# Designing a minibinder against a PhiH1 repressor-like protein

The target is the PhiH1 repressor-like protein from Natrialbaceae: MTDDSPEWMHPVDEELLRLLQDEELFMPDQLAEEVEPRAPQVAYRCRELAKYGLVTKHAMGMYDISDLGERYLAGEVDPNELEPEDDS

The starting binder is: PPRALAYYFKRKGNRRLYLLAMEDGDRILAYLLIKRNGESVDVPADEIEDKGDEVIVRVKRGNRRYYFRFKKEALKQRDASDLIEFRELQ

Computed backbone of the complex, before any changes:
């Protein structure tokens, strides 16, 4: 495999992004029904993806994919070039 | 836990509306999420009317007013519920 994923990225992250790409908002508990990690780990991954700008956190703990996340899945973004944002 | 009670594709051109709602103790909290062209905004409801078996949520943003009516039991269901009524006015 030619995947050069950065250290901050978890193997499940791309799977989560694809689930969110279906244009639905999801809570981490709902995403966890579709992937191997359990809900607490999925919630952690969602927060990490948000810190790197790949998903957007909304009110009530709901997430959707961001514009950058869409571009990442399209192969237009090198994840090794991403920098985390401060907690805000 | 919070629920996304409605996904509503208002119109061709990427605008999507979601009503996010939950019970919080004796109260109901609600937000309108508007997503358009990679931007999104969470707008707190201006008015939430608990009629016992139904809930009405009104949201104002700019010159637009949004109205959602749904069964209160939807706040406890696992799956998304259909709205009874939705209106958007200018």
């Amino acid at each position: 495999m030619t995947d050069d994923s950065p250290e901050w990225m978890h193997p499940v992250d791309e799977e989560l992004l694809r689930l969110l790409q279906d244009e639905e908002l999801f809570m981490p508990d709902q995403l966890a029904e579709e992937v191997e990690p359990r809900a607490p780990q999925v919630a952690y991954r969602c927060r990490e993806l948000a810190k790197y700008g790949l998903v957007t956190k909304h009110a009530m703990g709901m997430y959707d994919i961001s514009d950058l996340g869409e571009r990442y899945l399209a192969g237009e973004v090198d994840p090794n070039e991403l920098e985390p944002e401060d907690d805000s | 836990p919070p629920r996304a009670l409605a996904y509503y594709f208002k119109r061709k051109g990427n605008r999507r509306l979601y009503l996010l709602a939950m019970e919080d103790g004796d109260r109901i909290l609600a937000y309108l999420l508007i997503k358009r062209n990679g931007e999104s905004v969470d707008v707190p409801a201006d008015e939430i009317e608990d009629k016992g078996d139904e809930v009405i949520v009104r949201v104002k943003r700019g010159n637009r007013r949004y109205y959602f009516r749904f069964k209160k039991e939807a706040l406890k269901q696992r799956d998304a519920s259909d709205l009874i009524e939705f209106r958007e006015l200018q």

All structures and outcomes here are computed predictions, not laboratory measurements.

## The binder's sheet

With serine in place of Arg16 and asparagine in place of Asp42, does the binder still hold onto the target as well as before? Arg16 grazes target Glu23, while Asp42 rests against target His58 and Ala59, hydrogen-bonding to the histidine and the alanine's backbone. No, it is predicted to hold on less well. No reliable bound arrangement emerges, and either swap could be responsible.

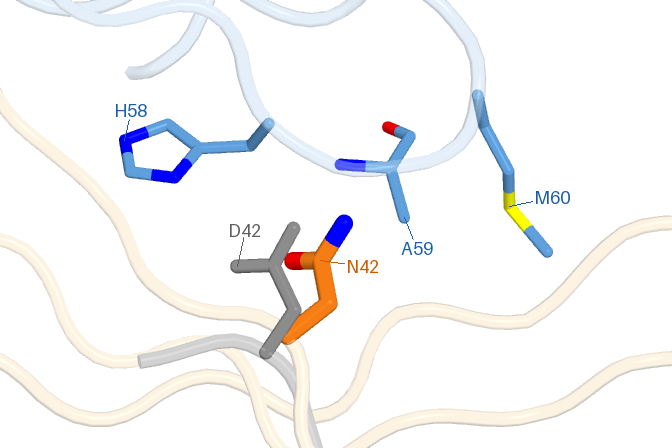
Asparagine (orange) in place of binder Asp42 (gray), overlaid on the earlier pose, with target His58, Ala59 and Met60 in blue. Only one of the repeated predictions is pictured each time, with dashes for its possible hydrogen bonds; a bond that most other predictions lack is treated as absent in the text.

Which direction does binding move if asparagine in place of Asp42 comes with glutamate in place of Arg27, which has no lasting target contact? Downward, in the prediction. The binder's placement is again uncertain, casting suspicion on the shared asparagine without isolating it.

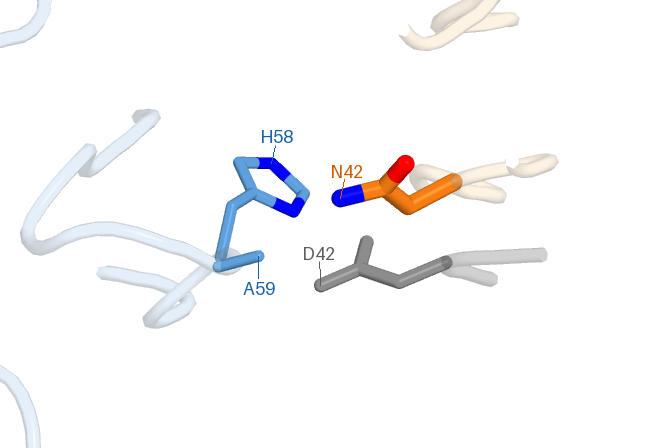
Asparagine in place of binder Asp42, beside target His58 and Ala59.

What's the likely effect of threonine alone in place of Asp42, the partner of target His58 and Ala59? Likely a loss in binding. No convincing complex forms, suggesting that those hydrogen bonds depend on aspartate's charge or geometry.

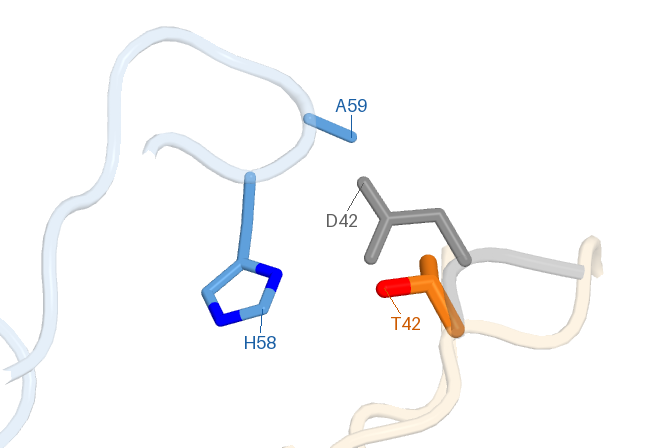
Threonine in place of binder Asp42, beside target His58 and Ala59.

Binder Lys35 forms a salt bridge with target Asp64 and a hydrogen bond to the backbone of target Ile65. Is a candidate with valine in its place stronger or weaker than the incumbent, the best design so far? Weaker, as modelled. Its position is unresolved, plausibly because short, nonpolar valine can supply neither interaction.

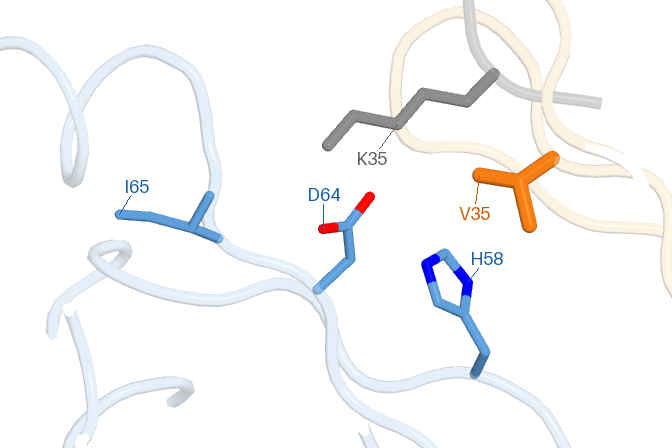
Valine in place of binder Lys35, with target His58, Asp64 and Ile65.

Does methionine in place of Tyr31, which lies against target Ala59 and Met60, improve, impair or maintain binding? It likely impairs it. The candidate finds no dependable fit; a flexible chain may substitute poorly for a flat ring.

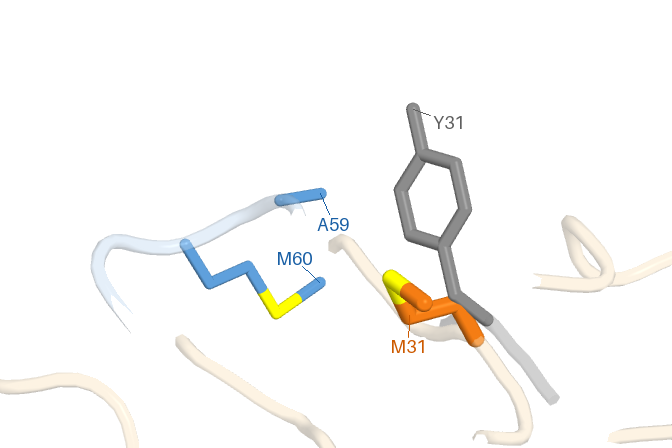
Methionine in place of binder Tyr31, with target Ala59 and Met60.

Is affinity left intact by leucine in place of that same Tyr31, plus tryptophan in place of Ala4, which brushes target Met62? No, predicted affinity drops. Without a trustworthy structure, both the missing tyrosine ring and the bulky tryptophan remain possible causes.

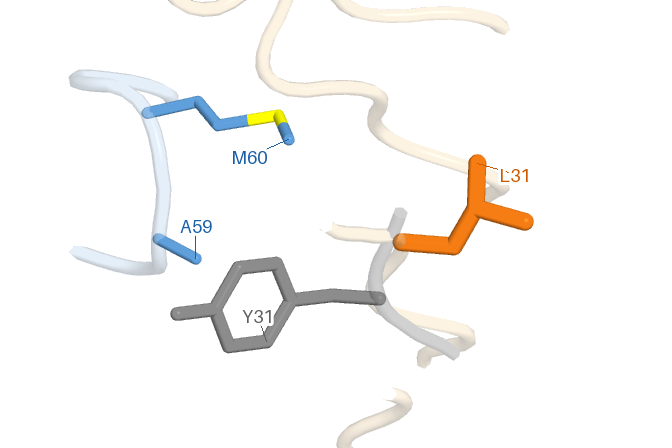
Leucine in place of binder Tyr31, overlaid on the earlier pose, with target Ala59 and Met60.

Binder Tyr18 leans on target Leu25, and binder Met22 on target Met60. With phenylalanine in place of Tyr18 and isoleucine in place of Met22, does the binder hold on as well? No, its predicted hold weakens. It cannot be placed reliably, perhaps for want of the hydroxyl or of methionine's reach. The starting design remains the incumbent.

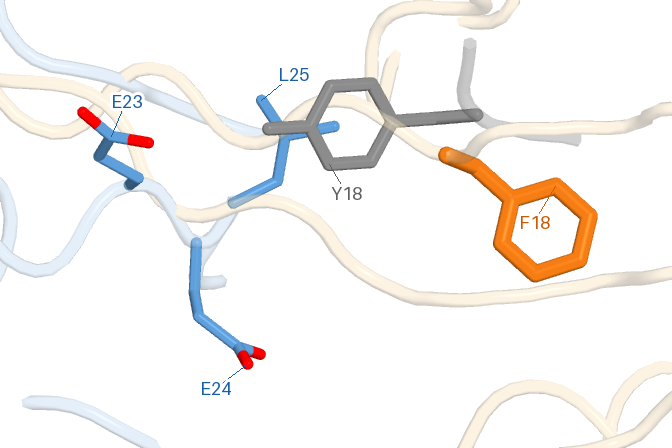
Phenylalanine in place of binder Tyr18, overlaid on the earlier pose, with target Glu23, Glu24 and Leu25.

## Along the target's His58 to Met62

Which way does binding move with tyrosine in place of Leu5, a first-strand residue with no persistent target contact? Sharply upward, by prediction, and this candidate becomes the incumbent. Tyr5 only skims target Gln30 and Met62, but neighbouring binder Ala4 now nestles against target Met27 and Met60, and its backbone hydrogen-bonds to Gln30. Binder Arg78 loses its salt bridge to target Glu33. The benefit seems largely indirect, through better seating of the adjacent loop.

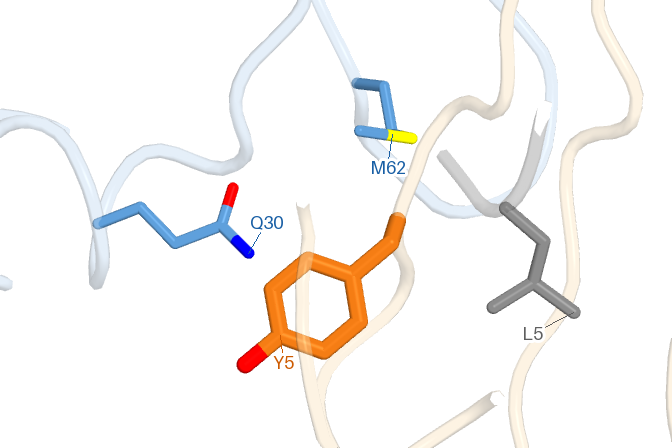
Tyrosine in place of binder Leu5, the old binder overlaid on the new pose, with target Gln30 and Met62.

What should we expect from isoleucine in place of Ala30, which grazes target Met60, and phenylalanine in place of Tyr31, which covers target Ala59 and Met60? Likely a loss in binding. Both positions keep their contacts, but binder Asp42 loses its hydrogen bond to target His58, and binder Arg16 and Leu33 stop packing against target Glu23 and Leu25, respectively. Either swap may shift the sheet.

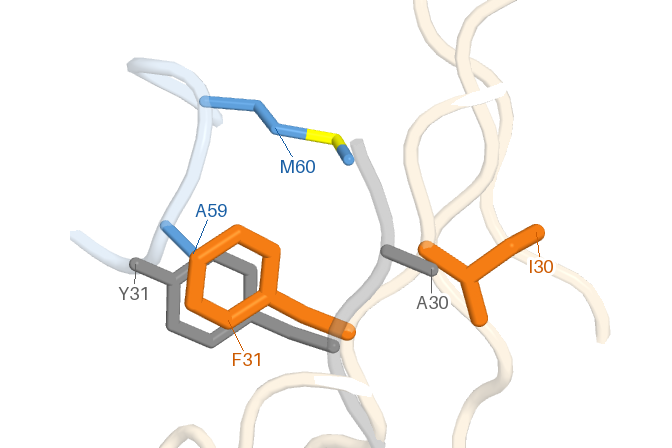
Phenylalanine and isoleucine in place of binder Tyr31 and Ala30, with target Ala59 and Met60.

Does histidine in place of Asp42, still bonded to target His58 and Ala59, make a stronger binder or a weaker one? A far weaker one, as computed. No credible complex remains: histidine can hydrogen-bond, but apparently cannot stand in for a compact carboxylate.

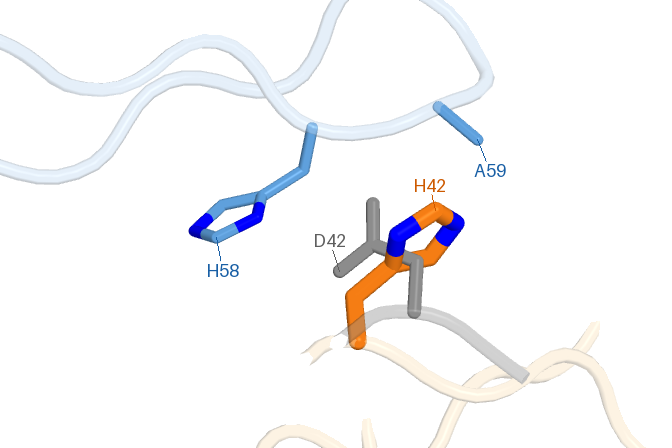
Histidine in place of binder Asp42, beside target His58 and Ala59.

Would phenylalanine in place of Leu29, lightly touching target Met60 from the third strand, improve, impair or maintain binding? It likely maintains it, and the incumbent stays. The ring makes the same glancing contact, so its extra surface probably goes unused.

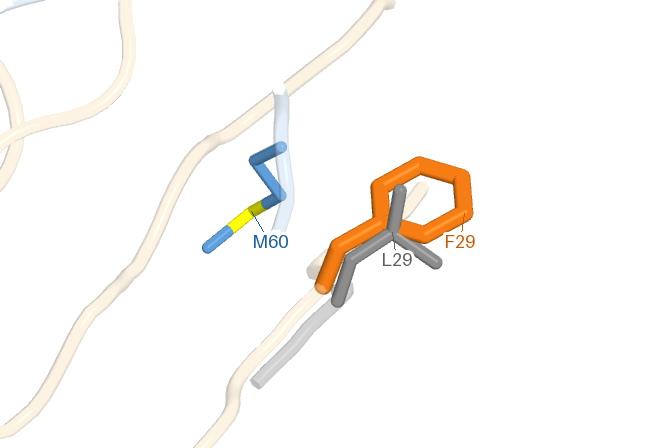
Phenylalanine in place of binder Leu29, near target Met60.

Binder Ala4 now contacts target Met27, Gln30, Met60 and Met62. Does affinity stay intact with serine in its place and lysine in place of Asp42, opposite target His58 and Ala59? No, predicted affinity drops steeply. The binding arrangement becomes uncertain. Charge reversal fits the earlier losses at position 42, though polar serine among methionines may contribute.

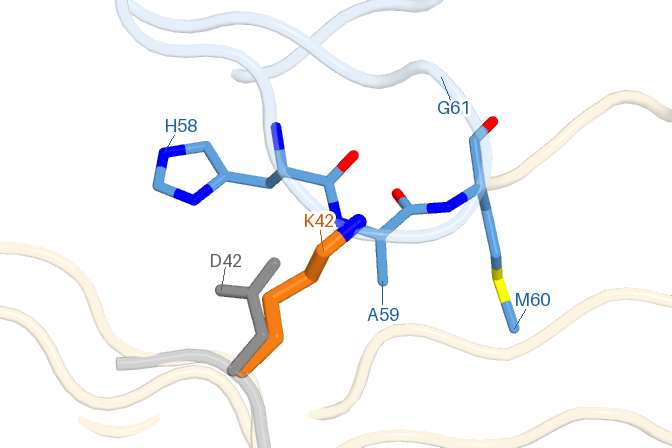
Lysine in place of binder Asp42, overlaid on the earlier pose, with target His58, Ala59, Met60 and Gly61.

## The rim and the binder's loops

In the incumbent, Arg16 forms a salt bridge with target Glu23, and Gly38 brushes target Asp67. Does the hold stay as good with tyrosine in place of Arg16 and lysine in place of Gly38? No, it is predicted to be much poorer. Tyr16 hydrogen-bonds to Glu23, while binder Lys38 and Arg78 pair with target Glu70 and Glu33. However, binder Arg3 loses its bridge to Glu33, and binder Ala4 its bond to target Gln30 and packing against target Met62. New salt bridges seemingly cannot offset a disturbed loop.

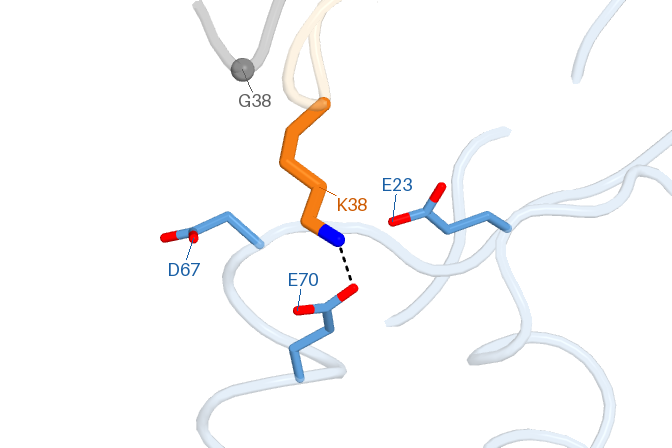
Lysine in place of binder Gly38, with target Glu23, Asp67 and Glu70.

Where does binding go with glutamates in place of Leu29, at the fringe of target Met60, and Gly62, which makes no regular target contact? Downward, as modelled. Neither gains a partner, while binder Ala4 loses those same Gln30 and Met62 contacts and binder Tyr18 loses a hydrogen bond to target Glu23. The local contacts do not explain this, though the acidic target may repel added negative charge.

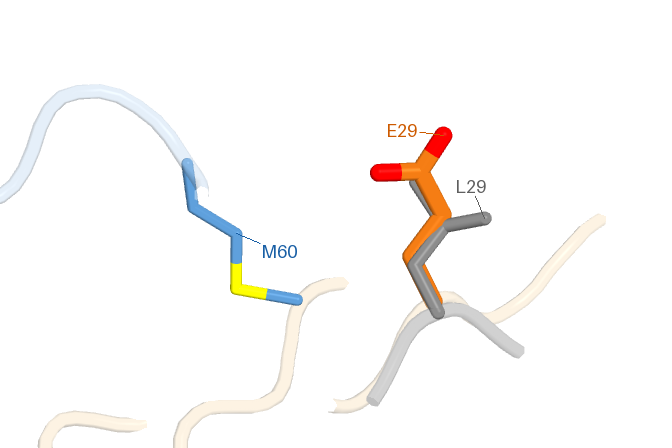
Glutamate in place of binder Leu29, near target Met60.

## The binder's N-terminus and strands

What's the likely effect of serine in place of Pro1, which has no stable target partner, and glutamine in place of Arg3, salt-bridged to target Glu33? Likely a gain in binding, and both swaps join Tyr5 in the incumbent. Ser1 grazes target Asp29, Gln3 hydrogen-bonds to target Gln30, and binder Arg78 gains hydrogen bonds to Gln30 and the backbone of target Leu25. This network may outweigh the lost bridge, although neither swap can be credited alone.

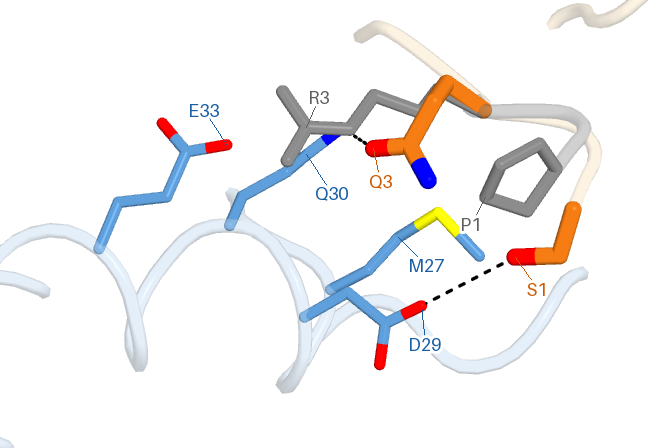
Glutamine and serine in place of binder Arg3 and Pro1, with target Met27, Asp29, Gln30 and Glu33.

Is the binder stronger or weaker with leucine in place of Ala6, which sits against target Leu25? Much weaker, the prediction says. Leu6 and binder Leu20 now meet target Met62, which binder Ala4 no longer packs against, and both Gln3 and Ala4 lose their bonds to target Gln30. The added bulk probably unseats the loop.

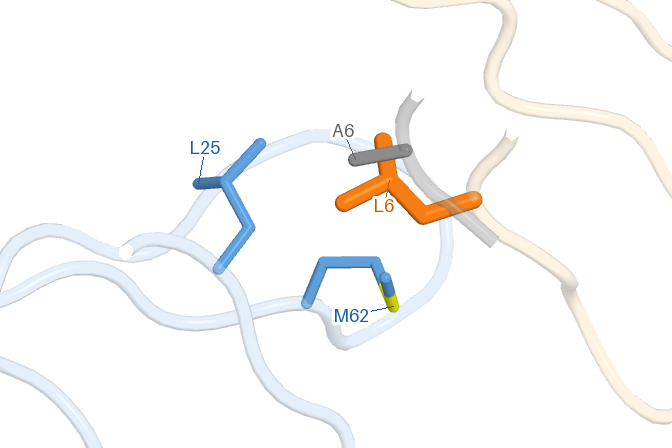
Leucine in place of binder Ala6, with target Leu25 and Met62.

Does isoleucine in place of Tyr5, which only skims target Gln30 and Met62, improve, impair or maintain binding? It likely impairs it. Ile5 brushes Met62 and binder Ala6 gains packing there, but binder Ala4 slips off target Met27, Lys35 loses a salt bridge to target Glu23, and Asp42 its hydrogen bond to target His58. Tyrosine may position the binder in a way neither leucine nor isoleucine does.

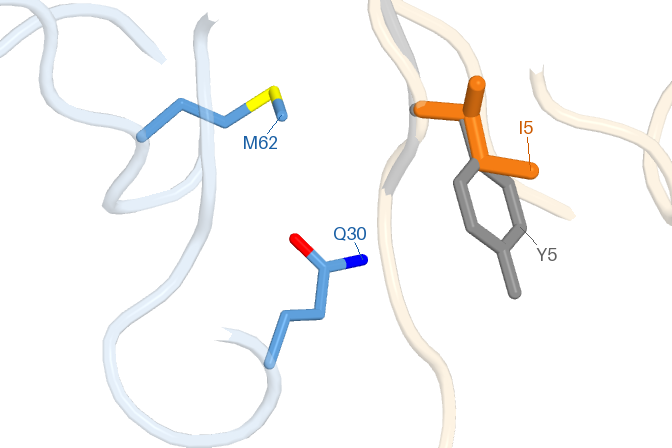
Isoleucine in place of binder Tyr5, with target Gln30 and Met62.

Is affinity preserved with valine in place of Met22, which presses on target Met60, and histidine in place of Lys35, which bridges target Glu23 and Asp64? No, computed affinity falls greatly. No reliable fit is found. Both swaps shorten a contacting side chain, and histidine is mostly uncharged, so either could be responsible.

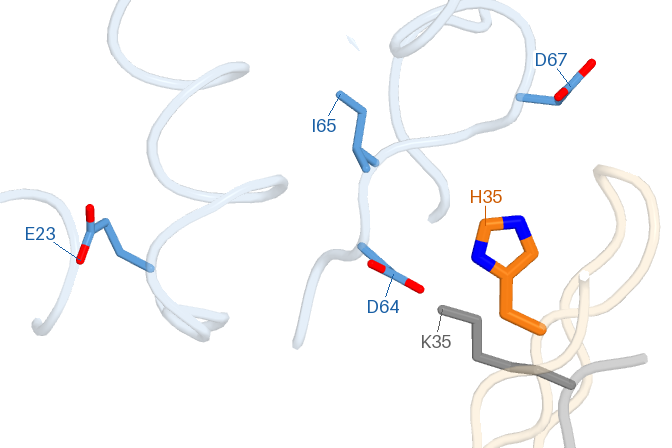
Histidine in place of binder Lys35, with target Glu23, Asp64, Ile65 and Asp67.

## The whole interface

The best design carries Ser1, Gln3 and Tyr5, and is predicted to bind far better than the start, with a confidently modelled interface: SPQAYAYYFKRKGNRRLYLLAMEDGDRILAYLLIKRNGESVDVPADEIEDKGDEVIVRVKRGNRRYYFRFKKEALKQRDASDLIEFRELQ

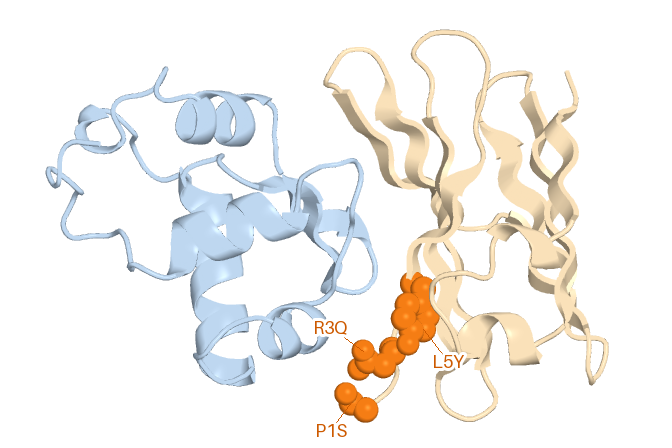
The final complex, with the target pale blue, the binder pale orange and the changed side chains as orange spheres.

So what does this target want? The predictions favor aspartate at binder position 42 for target His58 and Ala59, and a long, positive lysine at 35 for target Glu23 and Asp64. They favor tyrosine at 31 against target Ala59 and Met60, and tyrosine at 5, apparently to seat small Ala4 among the target's methionines. Position 6 fares better small, and serine at 1 with glutamine at 3 supports hydrogen bonding around target Gln30.

Binder Arg16, Tyr18, Met22, Leu33 and Arg78 complete the modelled interface, offering polar groups to target Glu23 and Gln30 and nonpolar surface to target Leu25, Phe26 and Met60, though none is tested alone. The predictions argue against replacing Asp42, shortening Lys35, trading the tyrosines at 5 and 31 for non-aromatic residues, or gaining contacts at the expense of the N-terminal loop's fit.